The target is tRNA 2-thiouridine synthesizing protein A from Anaerospora, or possibly one domain of it. Its site lies mostly on β-strands, where hydrophobic side chains sit among charged and polar ones. The binder is a 116-residue nanobody.

Target sequence: MEKKLDLRGLSCPIPLQEAKKALEQAATVLLAVDDQAARESIIRFANSQKYQVECITNNGSDFSLVIRK

Starting nanobody: QVQLVESGGGLVQPRGSLRLSCAASGFTSSIFFMSWYRQAPGKEREMVSTIISSGGYTNYSDSVKGRFTISRDNAKNTVYLHMNSLKPEDTAVYYCNAIIGRGGPWGQGTQVTVSS

The predicted pose of the binder on its target:
């Protein structure tokens, strides 16, 4: 199951909290983020859990994060 | 208020092709994720494909990989599903979905029927 969240316009700690909740519910999570600190914190969390993470720069400061357990 | 309208469904023979469209209207500038789902009779709705706003990421369910292609035209706020090598198992109502925040609107669906 895939869960998708648009977290643009939100800043730490909310995007990481939402990412953690989504990863409890789905094996694949797609996130839109536009805060660099949020992006970095989510990537660090995914790496610490040994999840697969891909970051795609969308336009300007918008990022897509694809996280697979 | 965002509304999604699917079109392009119909009756097609096996191994045939069909192109679905999902047109978004209203205040659509913030739509990041667009997805196709489908629901066959007696089954749960399942994800078919997802595309991000730039088009730089696409994803497909295993059952359609290699046969279906998702694309988008941001100038028209429209997402397409190009379906090739159709099988009777692809018979379903196809829905598009947009994500705004933690959820978003669904279209009303378009029927695809692949004859057996």
């Amino acid at each position: 199951m895939e869960k998708k969240l648009d977290l643009r316009g939100l800043s730490c700690p909310i995007p990481l909290q939402e990412a953690k909740k989504a990863l409890e519910q789905a094996a694949t999570v797609l996130l839109a983020v536009d805060d660099q600190a949020a992006r970095e914190s989510i990537i660090r969390f995914a790496n610490s859990q040994k999840y697969q993470v891909e970051c795609i720069t969308n336009n300007g400061s918008d990022f897509s994060l694809v996280i697979r357990k | 208020q965002v509304q999604l309208v699917e079109s392009g469904g119909g009756l097609v023979q096996p191994r045939g092709s069909l192109r679905l469209s999902c047109a978004a209207s209203g205040f659509t500038s913030s739509i990041f994720f667009m997805s196709w789902y489908r629901q066959a009779p007696g089954k749960e709705r399942e994800m078919v494909s997802t595309i991000i706003s730039s088009g730089g990421y696409t994803n497909y369910s295993d059952s359609v990989k290699g046969r279906f292609t998702i694309s988008r035209d941001n100038a028209k706020n429209t997402v397409y599903l190009h379906m090739n090598s159709l099988k009777p198992e692809d018979t379903a109502v196809y829905y598009c979905n947009a994500i705004i925040g933690r959820g978003g609107p669904w279209g009303q669906g378009t029927q695809v029927t692949v004859s057996s």

All structures here, and all verdicts on whether binding rises, falls or holds, are computed rather than measured. Residues are numbered sequentially along each chain, not by an antibody scheme. Each mutant is built on and compared with the template, the best design so far.

The first mutant, F33L with S35N in CDR1, should bind about as well as the template, so neither replacement is kept. F33 lies against target K4, L5, L30, L31 and A32, of which the smaller leucine retains only K4 and L30. Meanwhile, asparagine hydrogen bonds to target K4, which serine only grazed. The gain may offset the loss.

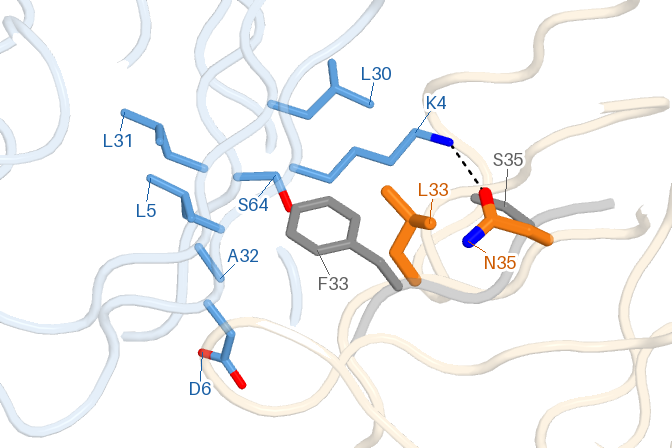
F33L and S35N near target K4, L5 and L30, with old side chains gray, new ones orange and target residues blue. Throughout, dashed lines are the polar contacts of just the one model drawn; some don't hold up in repeat predictions, and the text doesn't count them.

The I100F mutant, in CDR3, is predicted to engage the target less strongly than the template does. I100 only brushes target D6, and the mutant cannot be placed reliably, so the contacts offer no explanation.

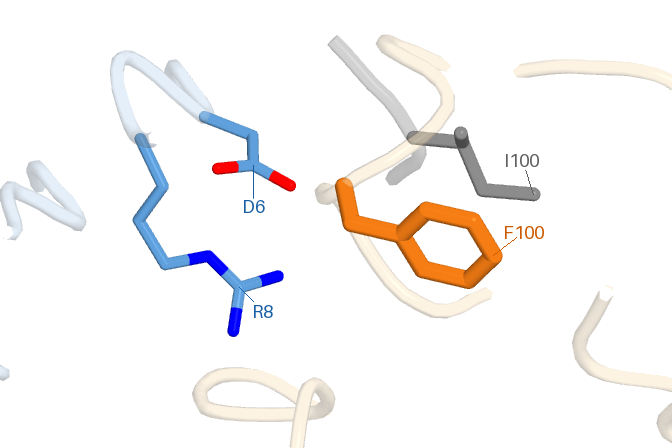
I100F with target D6 and R8.

A mutant combining I31F in CDR1 with S54A in CDR2 is set against the template, and its computed binding is inferior. I31 hardly reaches target R8, whereas S54 hydrogen bonds to target N58 through both backbone and side chain. Losing the hydroxyl could matter, but the new pose is uncertain and neither replacement can be singled out.

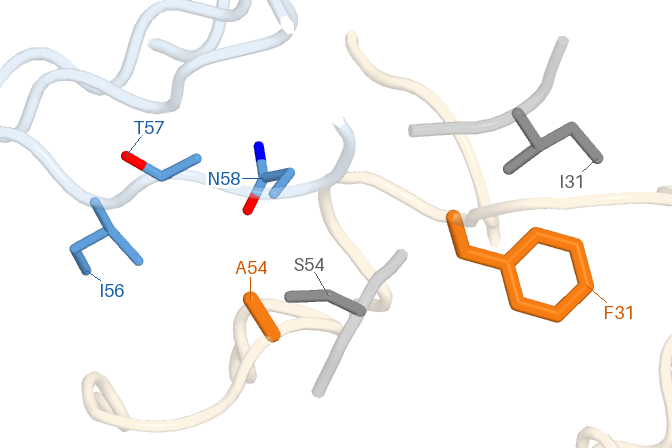
The S54A and I31F mutant, with target I56, T57 and N58.

Predicted affinity following F32I in CDR1 turns out higher, and this mutant becomes the template. Isoleucine keeps the ring's contacts with target R8, A32 and N58, giving up S64. Elsewhere, binder M47 and T50 settle against target E2, while binder S53 and the S54 backbone lose hydrogen bonds to target N58. The smaller side chain may let the nanobody seat itself differently.

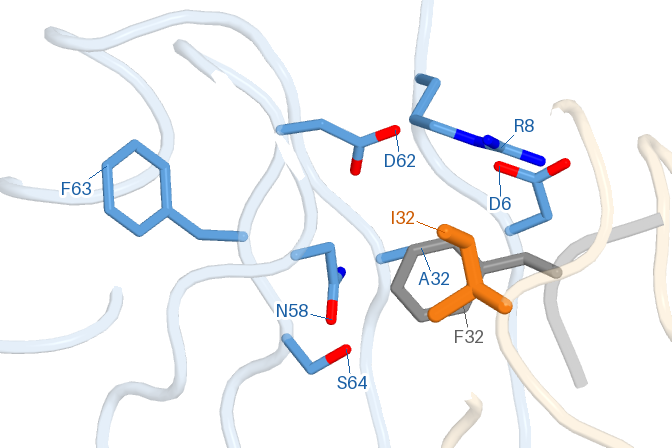
F32I among target R8, A32, N58 and S64.

On this new background, the I100F mutant should bind about as well as the template, and it is not adopted. Either side chain merely skims target D6. Binder S30 gains a hydrogen bond to target R8 and binder R102 meets target L5, with no evident net benefit.

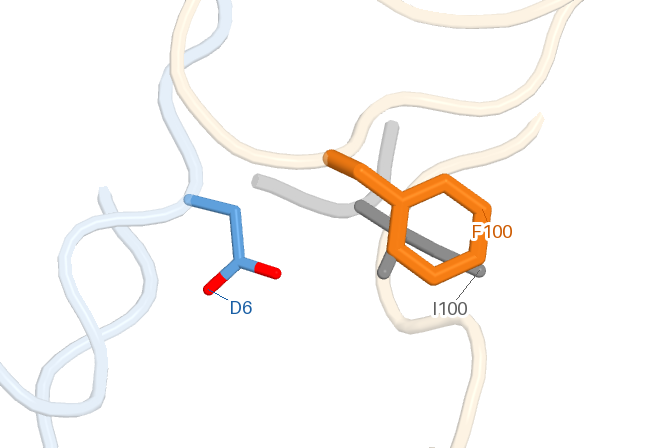
I100F beside target D6.

The I32E mutant is expected to engage the target about as strongly as the template, which keeps its isoleucine. Glutamate still rests on target A32, but trades packing against R8 and N58 for hydrogen bonds to target N58 and S64. This partly polar patch seems to accept either kind of contact.

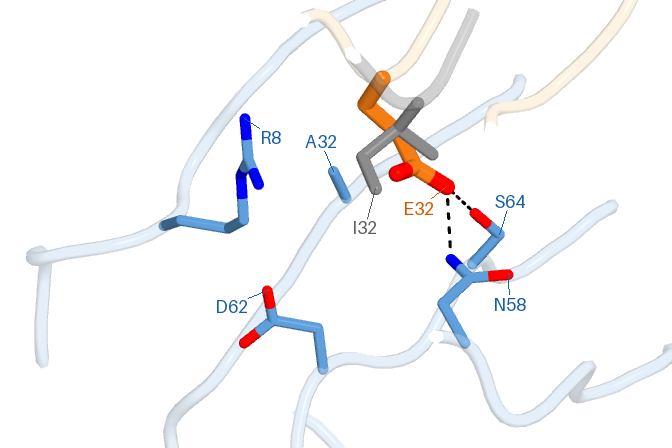
I32E with target R8, A32, N58 and S64.

When the CDR2 mutant carrying Y57F and N59Y is set against the template, its modelled binding is far inferior. Binder Y57 and N59 both hydrogen bond to target E2, and Y57 also covers target L30 and V66. Removing a hydroxyl while swapping a small amide for a large ring plausibly disrupts this arrangement, though there is no dependable pose to confirm it.

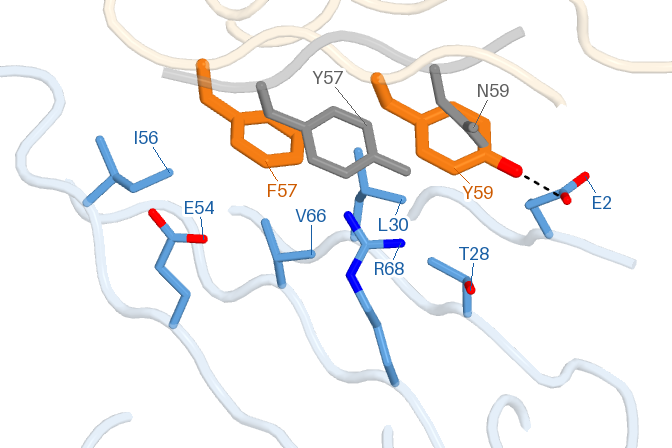
Y57F and N59Y near target E2, L30, V66 and R68.

Computed affinity following S54N turns out much higher, and the replacement joins F32I in the template. Serine was leaning on target N58, whereas the longer asparagine hydrogen bonds to the backbone of target T57. Binder F33 also adds contacts with target L5 and S64, and binder S30 bonds to target R8, so the benefit may be spread across the interface.

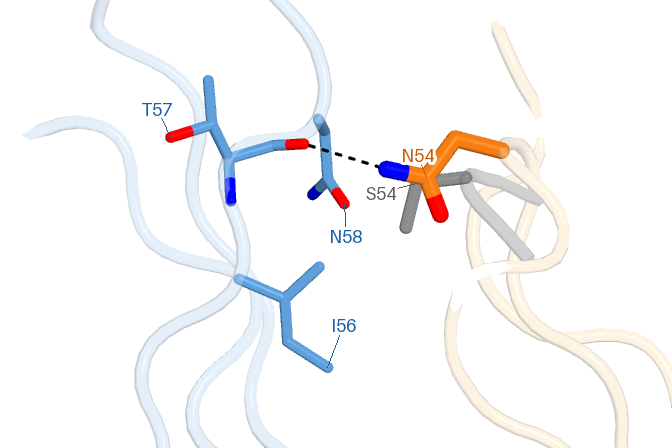
S54N beside target I56, T57 and N58.

The Y57H mutant should bind much less tightly than the template. Here tyrosine hydrogen bonds to target E2 and R68 while lying over L30 and V66. Histidine touches target I56 and V66 but makes neither bond, probably because it is too short to span both the hydrophobic patch and its charged rim.

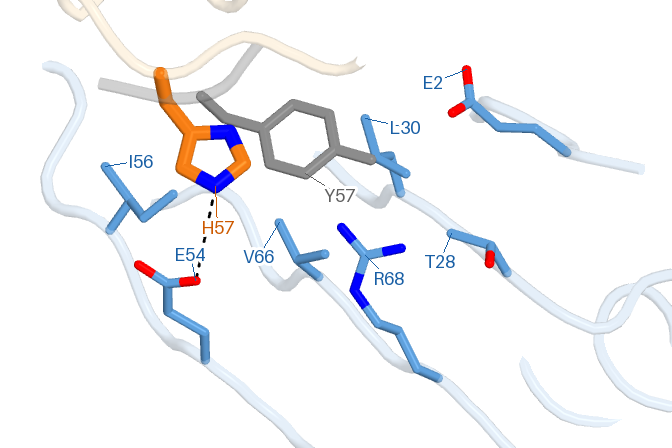
Y57H with target E2, L30, I56, V66 and R68.

The I99N mutant, in CDR3, is predicted to engage the target less strongly than the template. Isoleucine nestles against target K4 and L5. Asparagine stays on K4 and bonds to its backbone, but leaves L5, and binder F33 loses target L5 and S64. The new hydrogen bond apparently does not repay the lost packing.

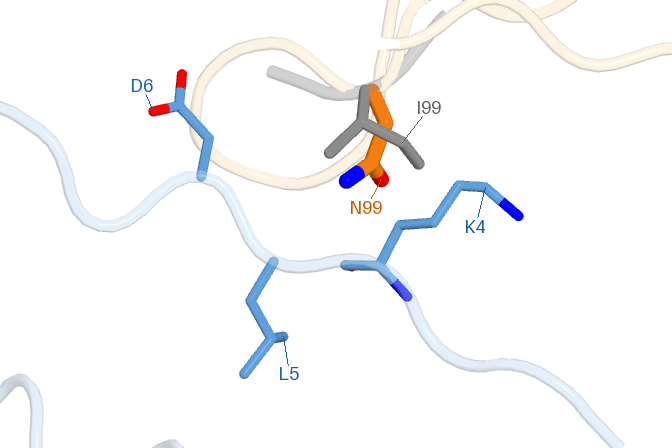
I99N against target K4, L5 and D6.

Set against the template, the N59F mutant shows inferior predicted binding. The asparagine amide hydrogen bonds to target E2, while phenylalanine has no donor and scarcely meets that residue. A nonpolar ring is likely a poor partner for the carboxylate.

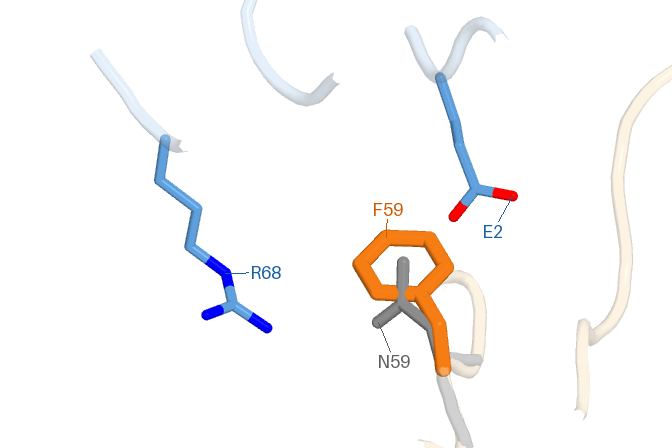
N59F near target E2 and R68.

Modelled affinity following I31L together with N54S turns out higher, making this mutant the template. Neither isoleucine nor leucine at binder position 31 holds a steady target contact, and the restored serine gives up the bond to the target T57 backbone, so the contacts do not explain the gain. The mutant differs from the earlier F32I template only by I31L, which suggests that leucine helps indirectly, perhaps by shaping CDR1.

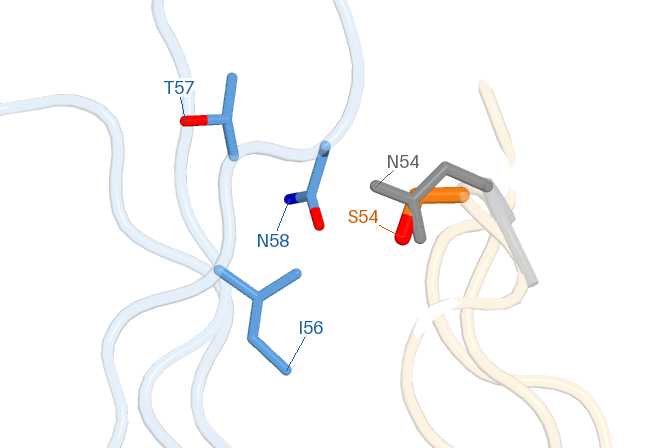
N54S with target I56, T57 and N58.

With L31 in place, the I100F mutant should bind less tightly than the template. The ring again makes only glancing contact with target D6, as isoleucine does, while binder I52 shifts from target I56 to S64. The extra bulk seems to find nothing useful to rest on.

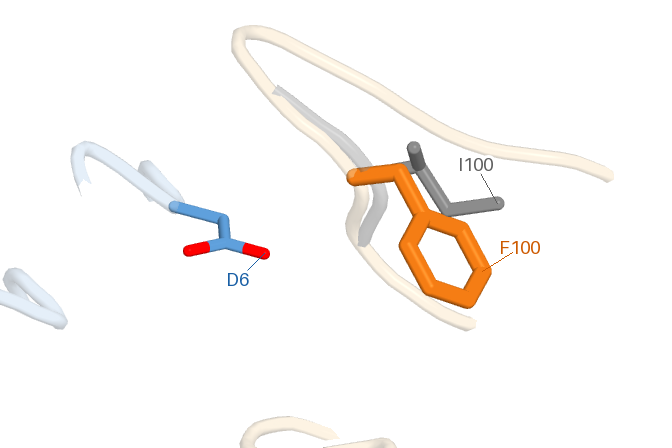
I100F next to target D6.

The I99T mutant is expected to engage the target about as strongly as the template, and is not carried forward. Threonine, β-branched like isoleucine, preserves the packing against target K4 and L5, although binder F33 loses touch with L5. The contrast with asparagine suggests that position 99 needs to reach both target residues.

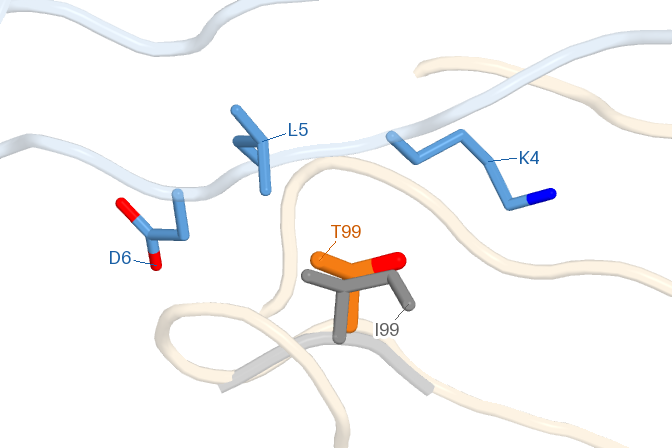
I99T against target K4, L5 and D6.

The S53L mutant, in CDR2, is compared with the template, and its computed binding is essentially indistinguishable. Serine only just reaches target N58, and leucine finds no lasting partner. Gains and losses elsewhere appear to cancel, and serine stays.

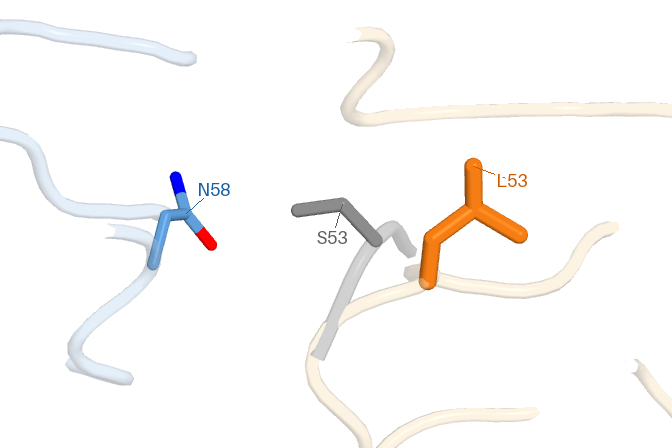
S53L near target N58.

Predicted affinity following N59K turns out much lower. Lysine might seem a natural partner for target E2, yet it hardly contacts it, and asparagine's hydrogen bond is gone. Binder S35 also loses its bond to target K4, and binder T50 its packing against target E2. Length and geometry appear to count for more here than opposite charge.

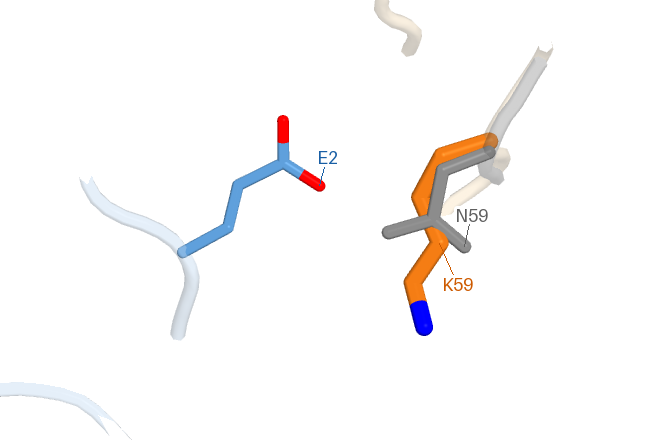
N59K beside target E2.

The F33L mutant, this time without S35N, should bind far less tightly than the template. F33 now spans target K4, L5, L30, L31, A32 and S64. No trustworthy pose emerges for the mutant, but leucine probably cannot cover so broad a surface. Its earlier tolerance may reflect compensation by S35N or the different template.

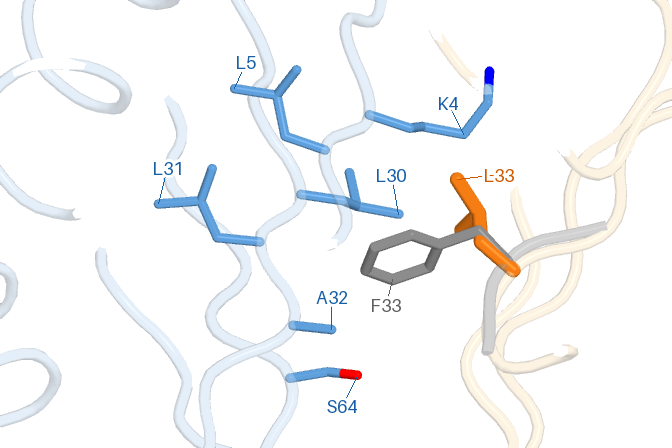
F33L laid onto the earlier design's pose, with target K4, L5, L30, L31, A32 and S64.

The S35D mutant is predicted to engage the target less strongly than the template. Aspartate replaces serine's hydrogen bond to target K4 with packing and a salt bridge. However, binder Y37 loses its own bond to that lysine, and binder T50 no longer rests on target E2. The salt bridge may not cover these losses and the cost of stripping water from a charged group.

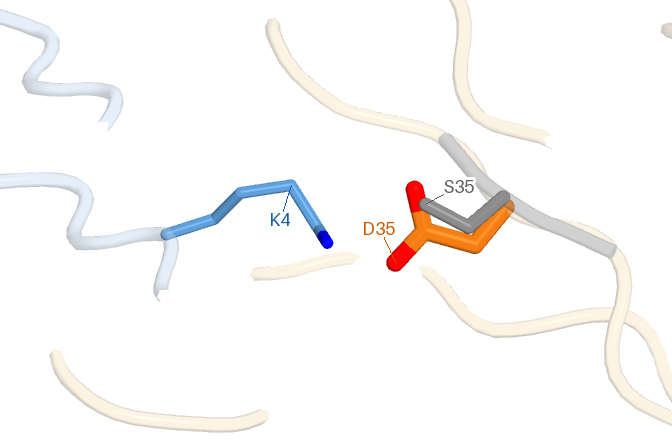
S35D beside target K4.

The best design overall carries I31L and F32I, with position 54 back at its original serine. It is predicted to bind far better than the starting nanobody, and its interface is modelled with confidence.

Final nanobody: QVQLVESGGGLVQPRGSLRLSCAASGFTSSLIFMSWYRQAPGKEREMVSTIISSGGYTNYSDSVKGRFTISRDNAKNTVYLHMNSLKPEDTAVYYCNAIIGRGGPWGQGTQVTVSS

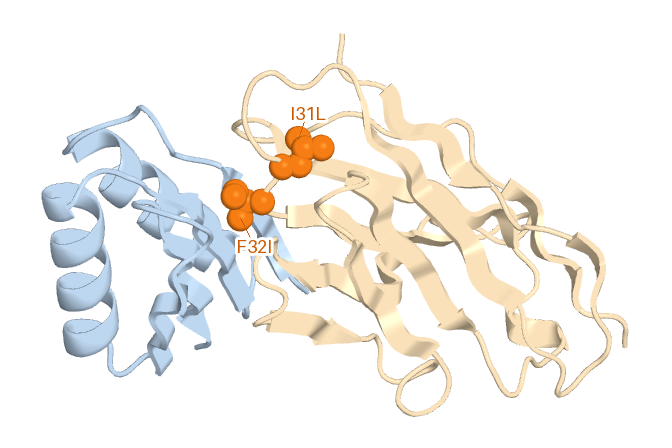
The final complex, with the target pale blue, the binder pale orange and the I31L and F32I side chains as orange spheres.

For this target, the predictions favor aromatic side chains over the strands: binder F33 across target K4, L5 and L30 to A32, and binder Y57 on target L30 and V66 with its hydroxyl reaching E2. Around them, they favor neutral hydrogen bonders, namely binder T50 and N59 for target E2, and binder S35 and Y37 for target K4. In CDR3, isoleucine or threonine suits position 99, while the final model has binder G101 pairing backbones with target D6 and binder R102 forming a salt bridge with target E18.

Binder position 32 does better with isoleucine than phenylalanine and also accepts glutamate. Leucine is favored at 31, and asparagine at 54 helps alongside I31 but is untested with L31. The predictions argue against shrinking binder F33 or Y57, putting a ring at 59 or 100, placing asparagine at 99, or adding a charge at 35 or 59 simply because the target offers the opposite one.